Biochemist: The target is a PepSY domain-containing protein from Vibrionaceae, possibly just one domain of it, and the binder is a 65-residue minibinder.

Target sequence: MLKKSVIYLAALLSIFSQNVLADNHQNGHELVQDIQTADTRIEIDEDQDEVYEAVKLGLIKPFSELYTTVAQDFNGRIIKVELEEDDDEWTYELKIVHNNNVLKVEYNAANLAITEIKGRDIRAALK

Starting binder: SLFKKVTDATIAFMRSKGWPLTVSGVEENEDELKAYIKLQAKKFSDDYRDEIVDVGLWILKKQLQ

Backbone model:
């Protein structure tokens, strides 16, 4: 709904309100989701402001970098992306489908290093 | 976080041996690194499987490339 409101307000207030556009800078969930992810469940439980600041501080790499890295590491298709924070450390948790197996894969969100892989036949999914 | 712990320990081991922190440093010392990864995986994992060693080595090389 915010996207529709921004479009209407931009058309109406284009001379007037950089403040409307500035409000969009604090939507961390949109900032981190910088590419289209069709047929993928996205879960981000942390607040918009917290995610926004973490992205700006380099504590979270956005989806464009995540998906590029995952494509280099794994065969298969991402069906779920979850972004989590615990003790000031951000983690991407993914579900990846390959050959009818679902892998749970965790990446550190700041440096995109793999921190966990669980599932059956993991080696078949590795590039 | 199993592979974070295993990878961090294995990099520290490579430093203690004076081995280059590179893909070729890993490949030149592969047998000894597999033995070390197995030791660390058994230490940190409740459900060790032999596959963890090969996966751990693969992750280590990805991180060092």
């Amino acid at each position: 709904m915010l996207k529709k409101s921004v479009i209407y307000l931009a058309a109406l207030l284009s001379i007037f309100s950089q403040n409307v556009l500035a409000d969009n800078h604090q939507n961390g969930h949109e900032l981190v989701q910088d590419i289209q992810t069709a047929d993928t469940r996205i879960e981000i439980d942390e607040d918009q402001d917290e995610v926004y600041e973490a992205v700006k501080l380099g504590l979270i790499k956005p989806f464009s970098e995540l998906y590029t890295t995952v494509a280099q590491d794994f065969n298969g298709r991402i069906i779920k992306v979850e972004l989590e924070e615990d003790d000031d450390e951000w983690t991407y948790e993914l579900k990846i489908v390959h050959n009818n197996n679902v892998l749970k894969v965790e990446y550190n969100a700041a440096n995109l290093a793999i921190t966990e892989i669980k599932g059956r036949d993991i080696r078949a999914a590795l590039k | 976080s199993l592979f974070k712990k295993v990878t961090d320990a294995t990099i520290a081991f490579m430093r203690s041996k004076g081995w280059p922190l590179t893909v070729s440093g890993v490949e030149e010392n592969e047998d000894e690194l597999k033995a070390y990864i197995k030791l660390q995986a058994k230490k940190f994992s409740d459900d060790y499987r032999d596959e963890i060693v090969d996966v751990g080595l693969w992750i280590l090389k990805k991180q060092l490339q």

Where does the binder sit?

Structural biologist: Along the target's strand at T115 to I117 and on the surface around I114, I122, R123, L126, K127, Q72 and D73. All structures and binding effects here are predicted by computation, not measured in experiments.

The binder's N-terminus and helix 1 make backbone hydrogen bonds with target T115 and E116. On its helix 3, E51 hydrogen-bonds to the backbone of target I122 and R123, V55, W58 and I59 pack against the surface, and D54 and K62 form salt bridges with target R123 and D73, respectively.

Biochemist: What does W58E, in helix 3, do?

Structural biologist: It ranks far worse. The tryptophan lies against target D73, I114, L126 and K127, and with glutamate there is no reliable binding pose. Trading a broad ring for a negative charge near D73 probably accounts for that.

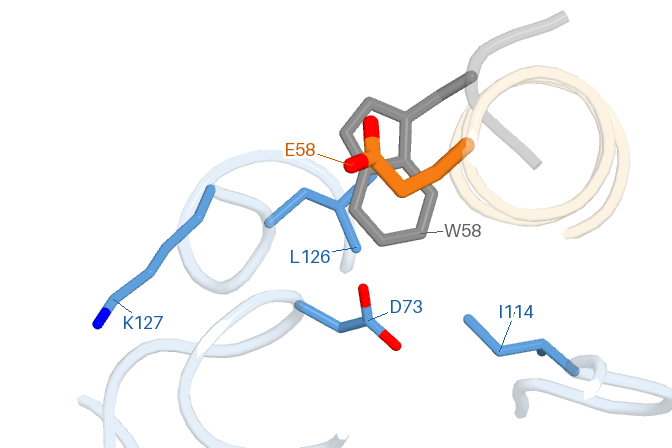
W58E laid onto the earlier pose by target D73, I114, L126 and K127, with the old side chain gray, the new one orange and target residues blue. These views use one predicted model apiece and draw its polar contacts as dashes; the text follows the consensus of the predictions, so the two can differ.

Biochemist: And E51D, on the same helix?

Structural biologist: That ranks better and becomes the best design so far. The shorter aspartate gives up glutamate's hydrogen bonds and packing at target I122 and R123. The binder also loses the D54 salt bridge and K62's hydrogen bond to the target Q72 backbone, while V55 gains contact with target L126. These changes don't readily explain the improvement.

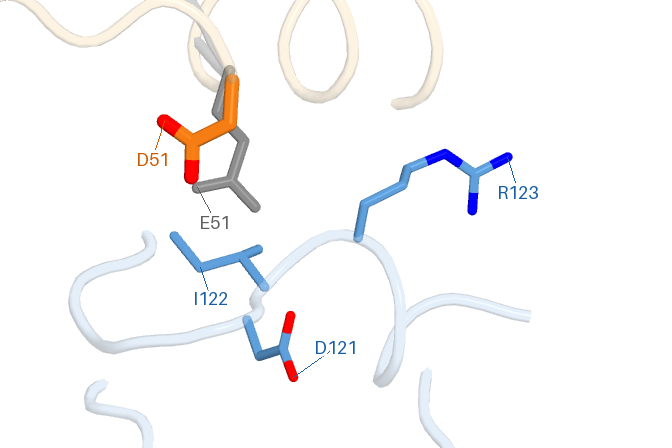
E51D near target D121, I122 and R123.

Biochemist: With D51 in place, what about F3L in helix 1?

Structural biologist: It is predicted to be very harmful. Phenylalanine packs against target E116 and I117, whereas leucine keeps only I117. The backbone hydrogen bonds from binder positions 2 to 4 to the strand disappear, despite a new one from S1. The ring may hold this segment in position.

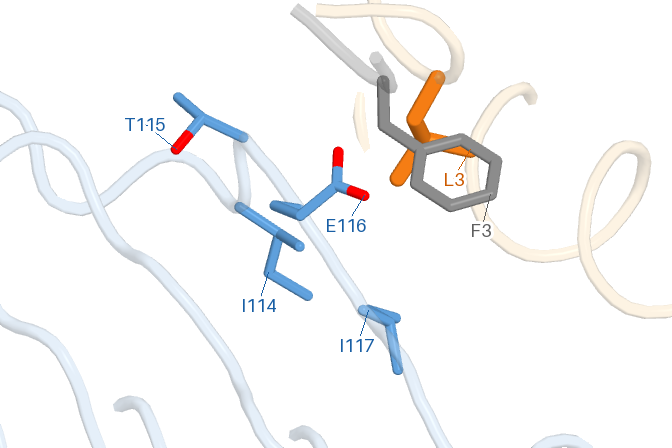
F3L beside target I114 to I117.

Biochemist: How does L2F/I52Y compare, with substitutions in helices 1 and 3?

Structural biologist: It ranks better, so both are carried forward. F2 keeps leucine's backbone hydrogen bond to target E116, and Y52 grazes target I122, where isoleucine had no steady contact. So little changes that the cause is unclear, and neither substitution can be credited alone.

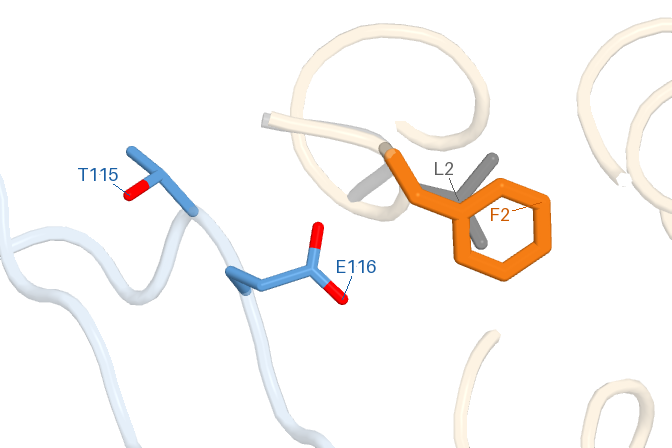
L2F beside target T115 and E116.

Biochemist: What happens with W58R?

Structural biologist: This mutant ranks worse. Arginine keeps the packing on target L126 and hydrogen-bonds to the K127 backbone, but loses D73 and I114. It also brings a positive charge close to target R123, which is probably unfavorable.

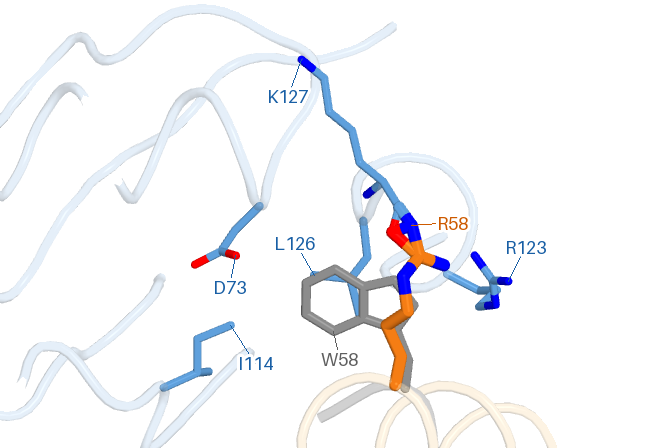
W58R among target D73, I114, R123, L126 and K127.

Biochemist: And the helix 3 pair W58Y/I59Q?

Structural biologist: The pair is predicted to be very harmful, and no dependable pose emerges. Tyrosine offers a smaller ring than tryptophan, and glutamine puts a polar group where isoleucine brushes target I114 and I117. Either could be responsible.

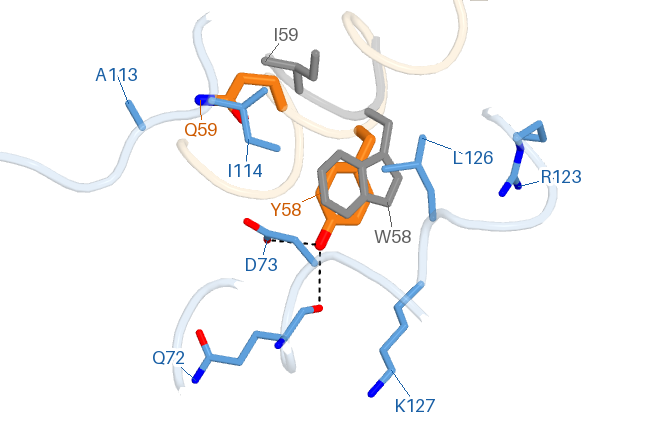
W58Y/I59Q near target Q72, D73, I114, L126 and K127.

Biochemist: What about R49K, in the loop before helix 3?

Structural biologist: It looks harmless, ranking about the same, and is not kept. Arginine hydrogen-bonds to the target G119 backbone, while lysine only skims that residue, and binder W58 loses touch with target I114. Neither contact seems essential here.

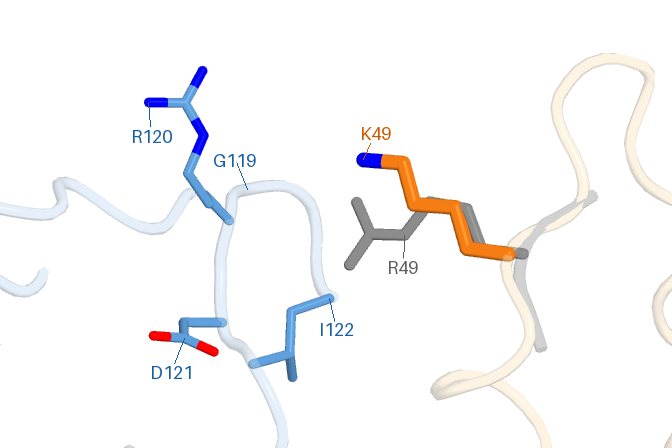
R49K near target G119 to I122.

Biochemist: What does D51E do, returning to the starting residue?

Structural biologist: It ranks better, giving a new best design so far. Aspartate hardly reaches target I122, but the longer glutamate packs on it and hydrogen-bonds to the I122 and R123 backbone, a plausible perch for a carboxylate at the start of a helix. Binder K62 gains a hydrogen bond to target Q72, while W58 leaves I114.

The opposite substitution also helped earlier, before F2 and Y52 were present. The preference may depend on that background, though the contacts don't show how.

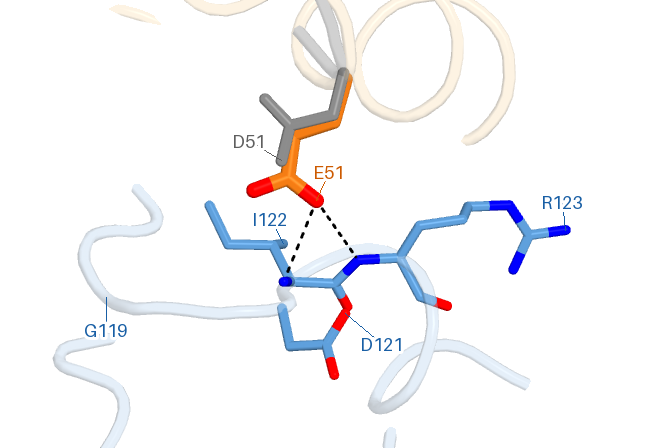
D51E near target G119, D121, I122 and R123.

Biochemist: How does W58F fare?

Structural biologist: It ranks far worse. Phenylalanine touches target D73, L126 and K127 just as tryptophan does, but binder V55 loses its packing on R123, and K62 its packing on D73. The larger ring may seat the whole helix better, so being aromatic seems insufficient.

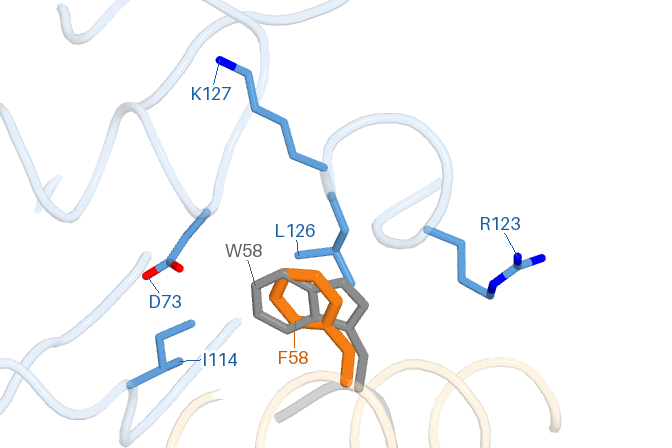
W58F among target D73, I114, R123, L126 and K127.

Biochemist: And F3I/Y52L, spanning helices 1 and 3?

Structural biologist: That combination is predicted to be very harmful. L52 grazes target I122 as tyrosine does. I3 packs on target I114 to E116 but leaves I117, and binder positions 3 and 4 lose their backbone hydrogen bonds to T115. This resembles F3L, although the two substitutions cannot be separated.

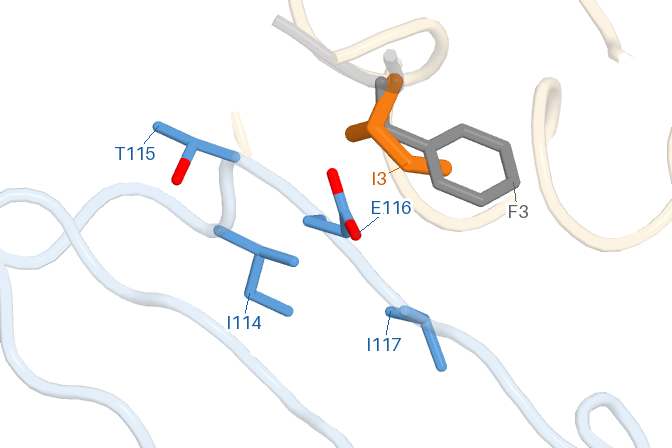
F3I beside target I114 to I117.

Biochemist: What about E51M?

Structural biologist: The mutant ranks far worse. Methionine packs on target I122 and R123 but makes none of glutamate's hydrogen bonds, and those from binder R49 to target G119 and K62 to Q72 go too. Regaining the D54 salt bridge apparently cannot compensate.

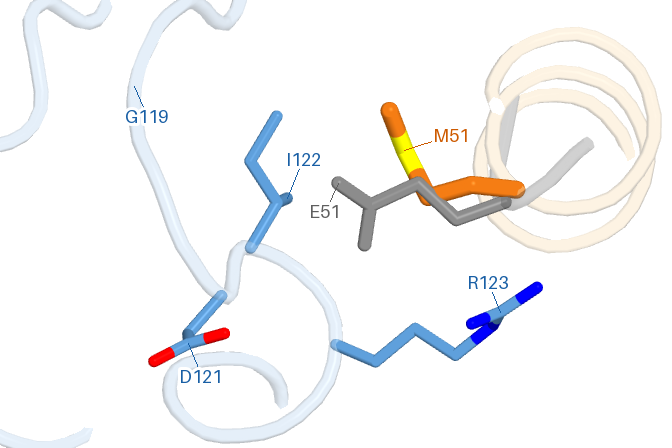
E51M near target G119, D121, I122 and R123.

Biochemist: What comes of I59F, in helix 3?

Structural biologist: It is predicted to do considerable harm. Isoleucine packs on target I114, while phenylalanine extends to T115 and I117 as well. Binder F3 and K4 lose their backbone hydrogen bonds to T115, suggesting that the ring crowds helix 1 away from the strand.

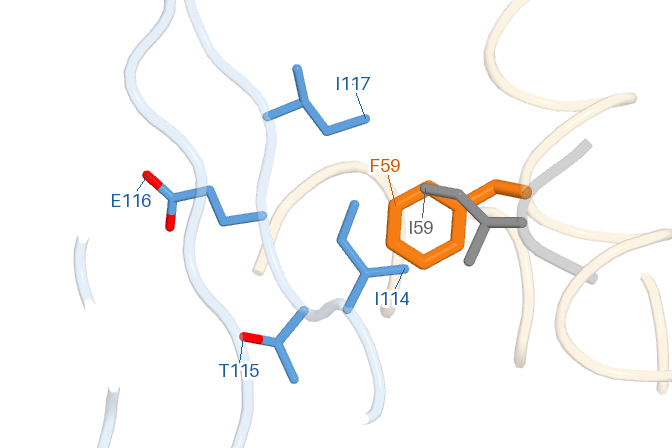
I59F beside target I114 to I117.

Biochemist: And E51Q/K62Y, both on helix 3?

Structural biologist: It ranks far worse, with no trustworthy pose. The mutant removes both the carboxylate that meets the target I122 and R123 backbone and the positive charge that pairs with target D73. How much each loss matters is unresolved.

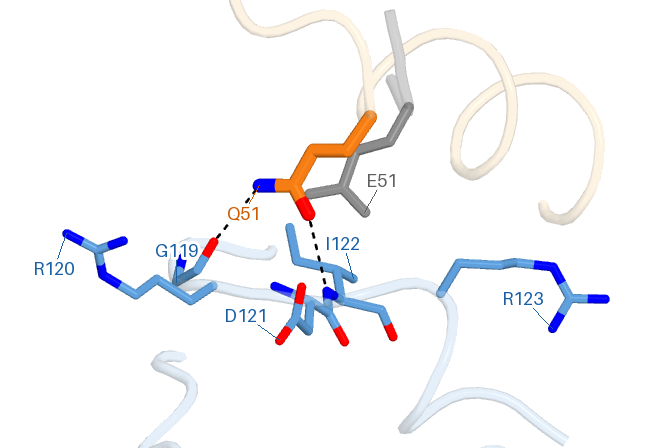
E51Q near target G119 to R123.

Biochemist: How about S1K, at the N-terminus?

Structural biologist: The ranking is essentially unchanged, so serine stays. Serine only brushes the target, whereas lysine forms a salt bridge with E106, packs on T115 and hydrogen-bonds to T91 and, through its backbone, E116. Contacts from a probably flexible terminus may add little.

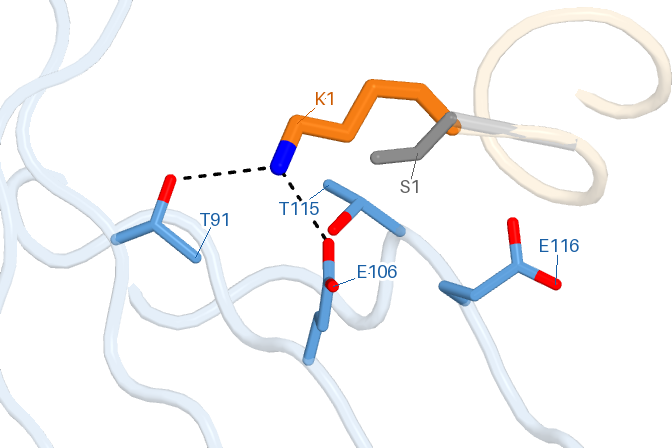
S1K near target T91, E106, T115 and E116.

Biochemist: And K34R, in helix 2?

Structural biologist: It is predicted to be harmless but no help, and is not adopted. Neither residue makes steady contact with the target, and the charge is conserved.

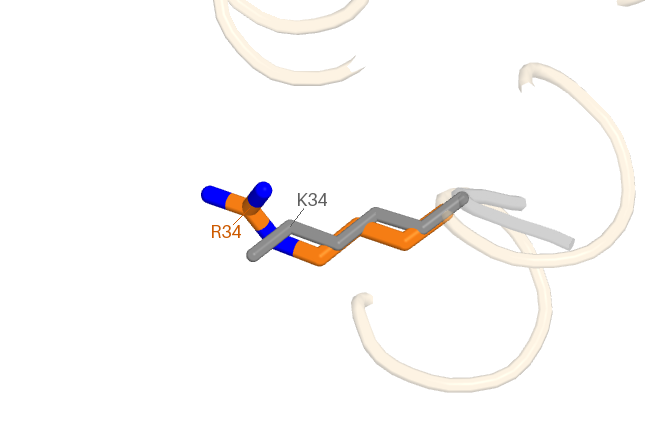
K34R, with no target residue close enough to be drawn.

Biochemist: What does E51H do?

Structural biologist: It ranks far worse. Histidine makes only glancing contact with target I122 and loses glutamate's hydrogen bonds, while binder R49 lets go of target G119 and V55 of R123. The ring seems a poor stand-in for a carboxylate.

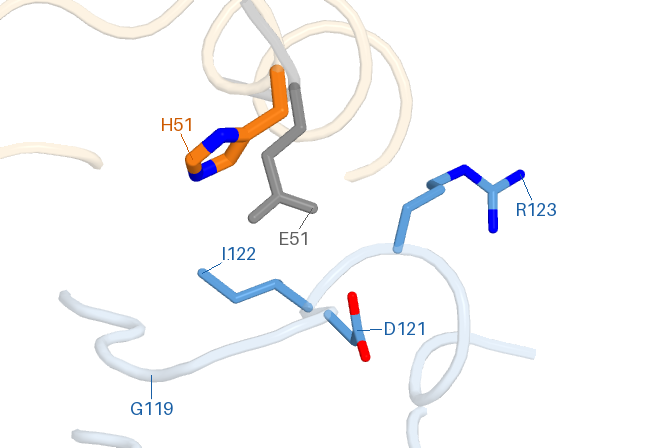
E51H near target G119, D121, I122 and R123.

Biochemist: And K62E?

Structural biologist: The predicted effect is very harmful, and the binder has no convincing pose. Lysine hydrogen-bonds to target Q72 and forms a salt bridge with D73. Reversing the charge probably turns that attraction into repulsion.

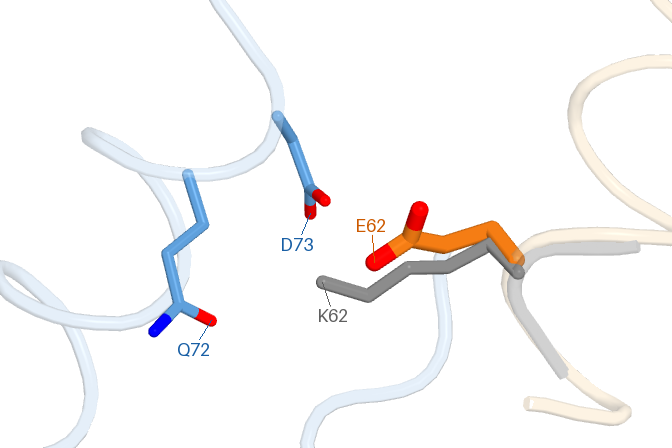
K62E near target Q72 and D73.

Biochemist: What about F3K?

Structural biologist: This one ranks worse. Lysine keeps the packing on target E116 but loses I117 and the backbone hydrogen bond to T115. Binder F2 also loses its hydrogen bond to E116, and I59 its packing on I114, although S1 gains contacts. Again, the ring appears to organize its neighbors.

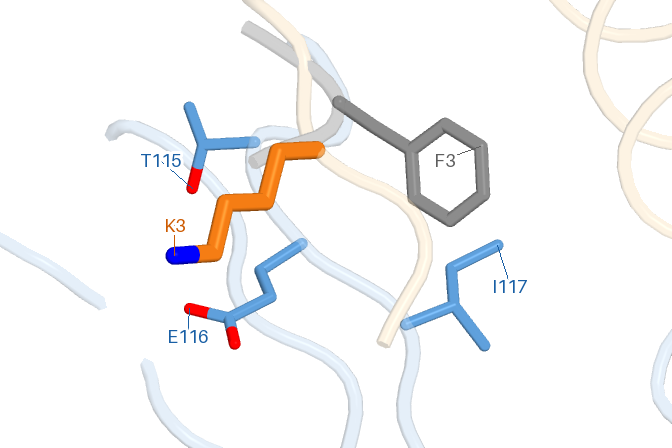
F3K beside target T115, E116 and I117.

Biochemist: And F2Q/E51I, in helices 1 and 3?

Structural biologist: Together they rank far worse. Q2 keeps the backbone hydrogen bond to target E116 and adds packing there. I51 rests on target R123 without glutamate's hydrogen bonds, while binder V55 loses target I122 and K4 its hydrogen bond to T115. Position 51 is a suspect, given E51M and E51H, but F2Q may contribute.

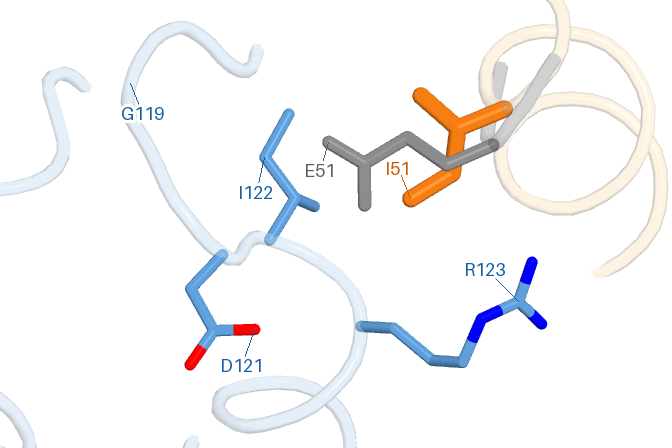
E51I near target G119, D121, I122 and R123.

Biochemist: Which design is best overall?

Structural biologist: The one carrying L2F/I52Y, with glutamate restored at position 51. It ranks far better than the start, and its interface is predicted with confidence.

Final binder: SFFKKVTDATIAFMRSKGWPLTVSGVEENEDELKAYIKLQAKKFSDDYRDEYVDVGLWILKKQLQ

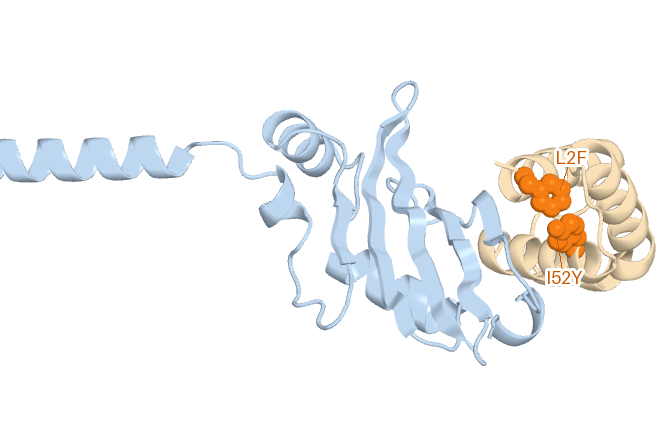
The final complex, with the target pale blue, the binder pale orange and the side chains that differ from the start as orange spheres.

Biochemist: So what does this target want from a binder?

Structural biologist: The predictions favor backbone hydrogen bonds from binder positions 2 to 4 to target T115 and E116, supported by phenylalanine at 3. On helix 3, they favor tryptophan at 58 against target D73, L126 and K127, lysine at 62 facing D73, and compact hydrophobic residues, V55 against I122 and I59 against I114. Position 51 does best with an acidic side chain, and alongside F2 and Y52 that means glutamate reaching the target I122 and R123 backbone. Those two aromatics are favored as a pair, for reasons the contacts leave open.

The predictions argue against losing the ring at 3, the acid at 51 or the tryptophan at 58, and against a bulky ring at 59 or a negative charge at 62. Positions 1, 34 and 49 tolerate the substitutions tried, and extra contacts alone do not ensure a better-ranked design.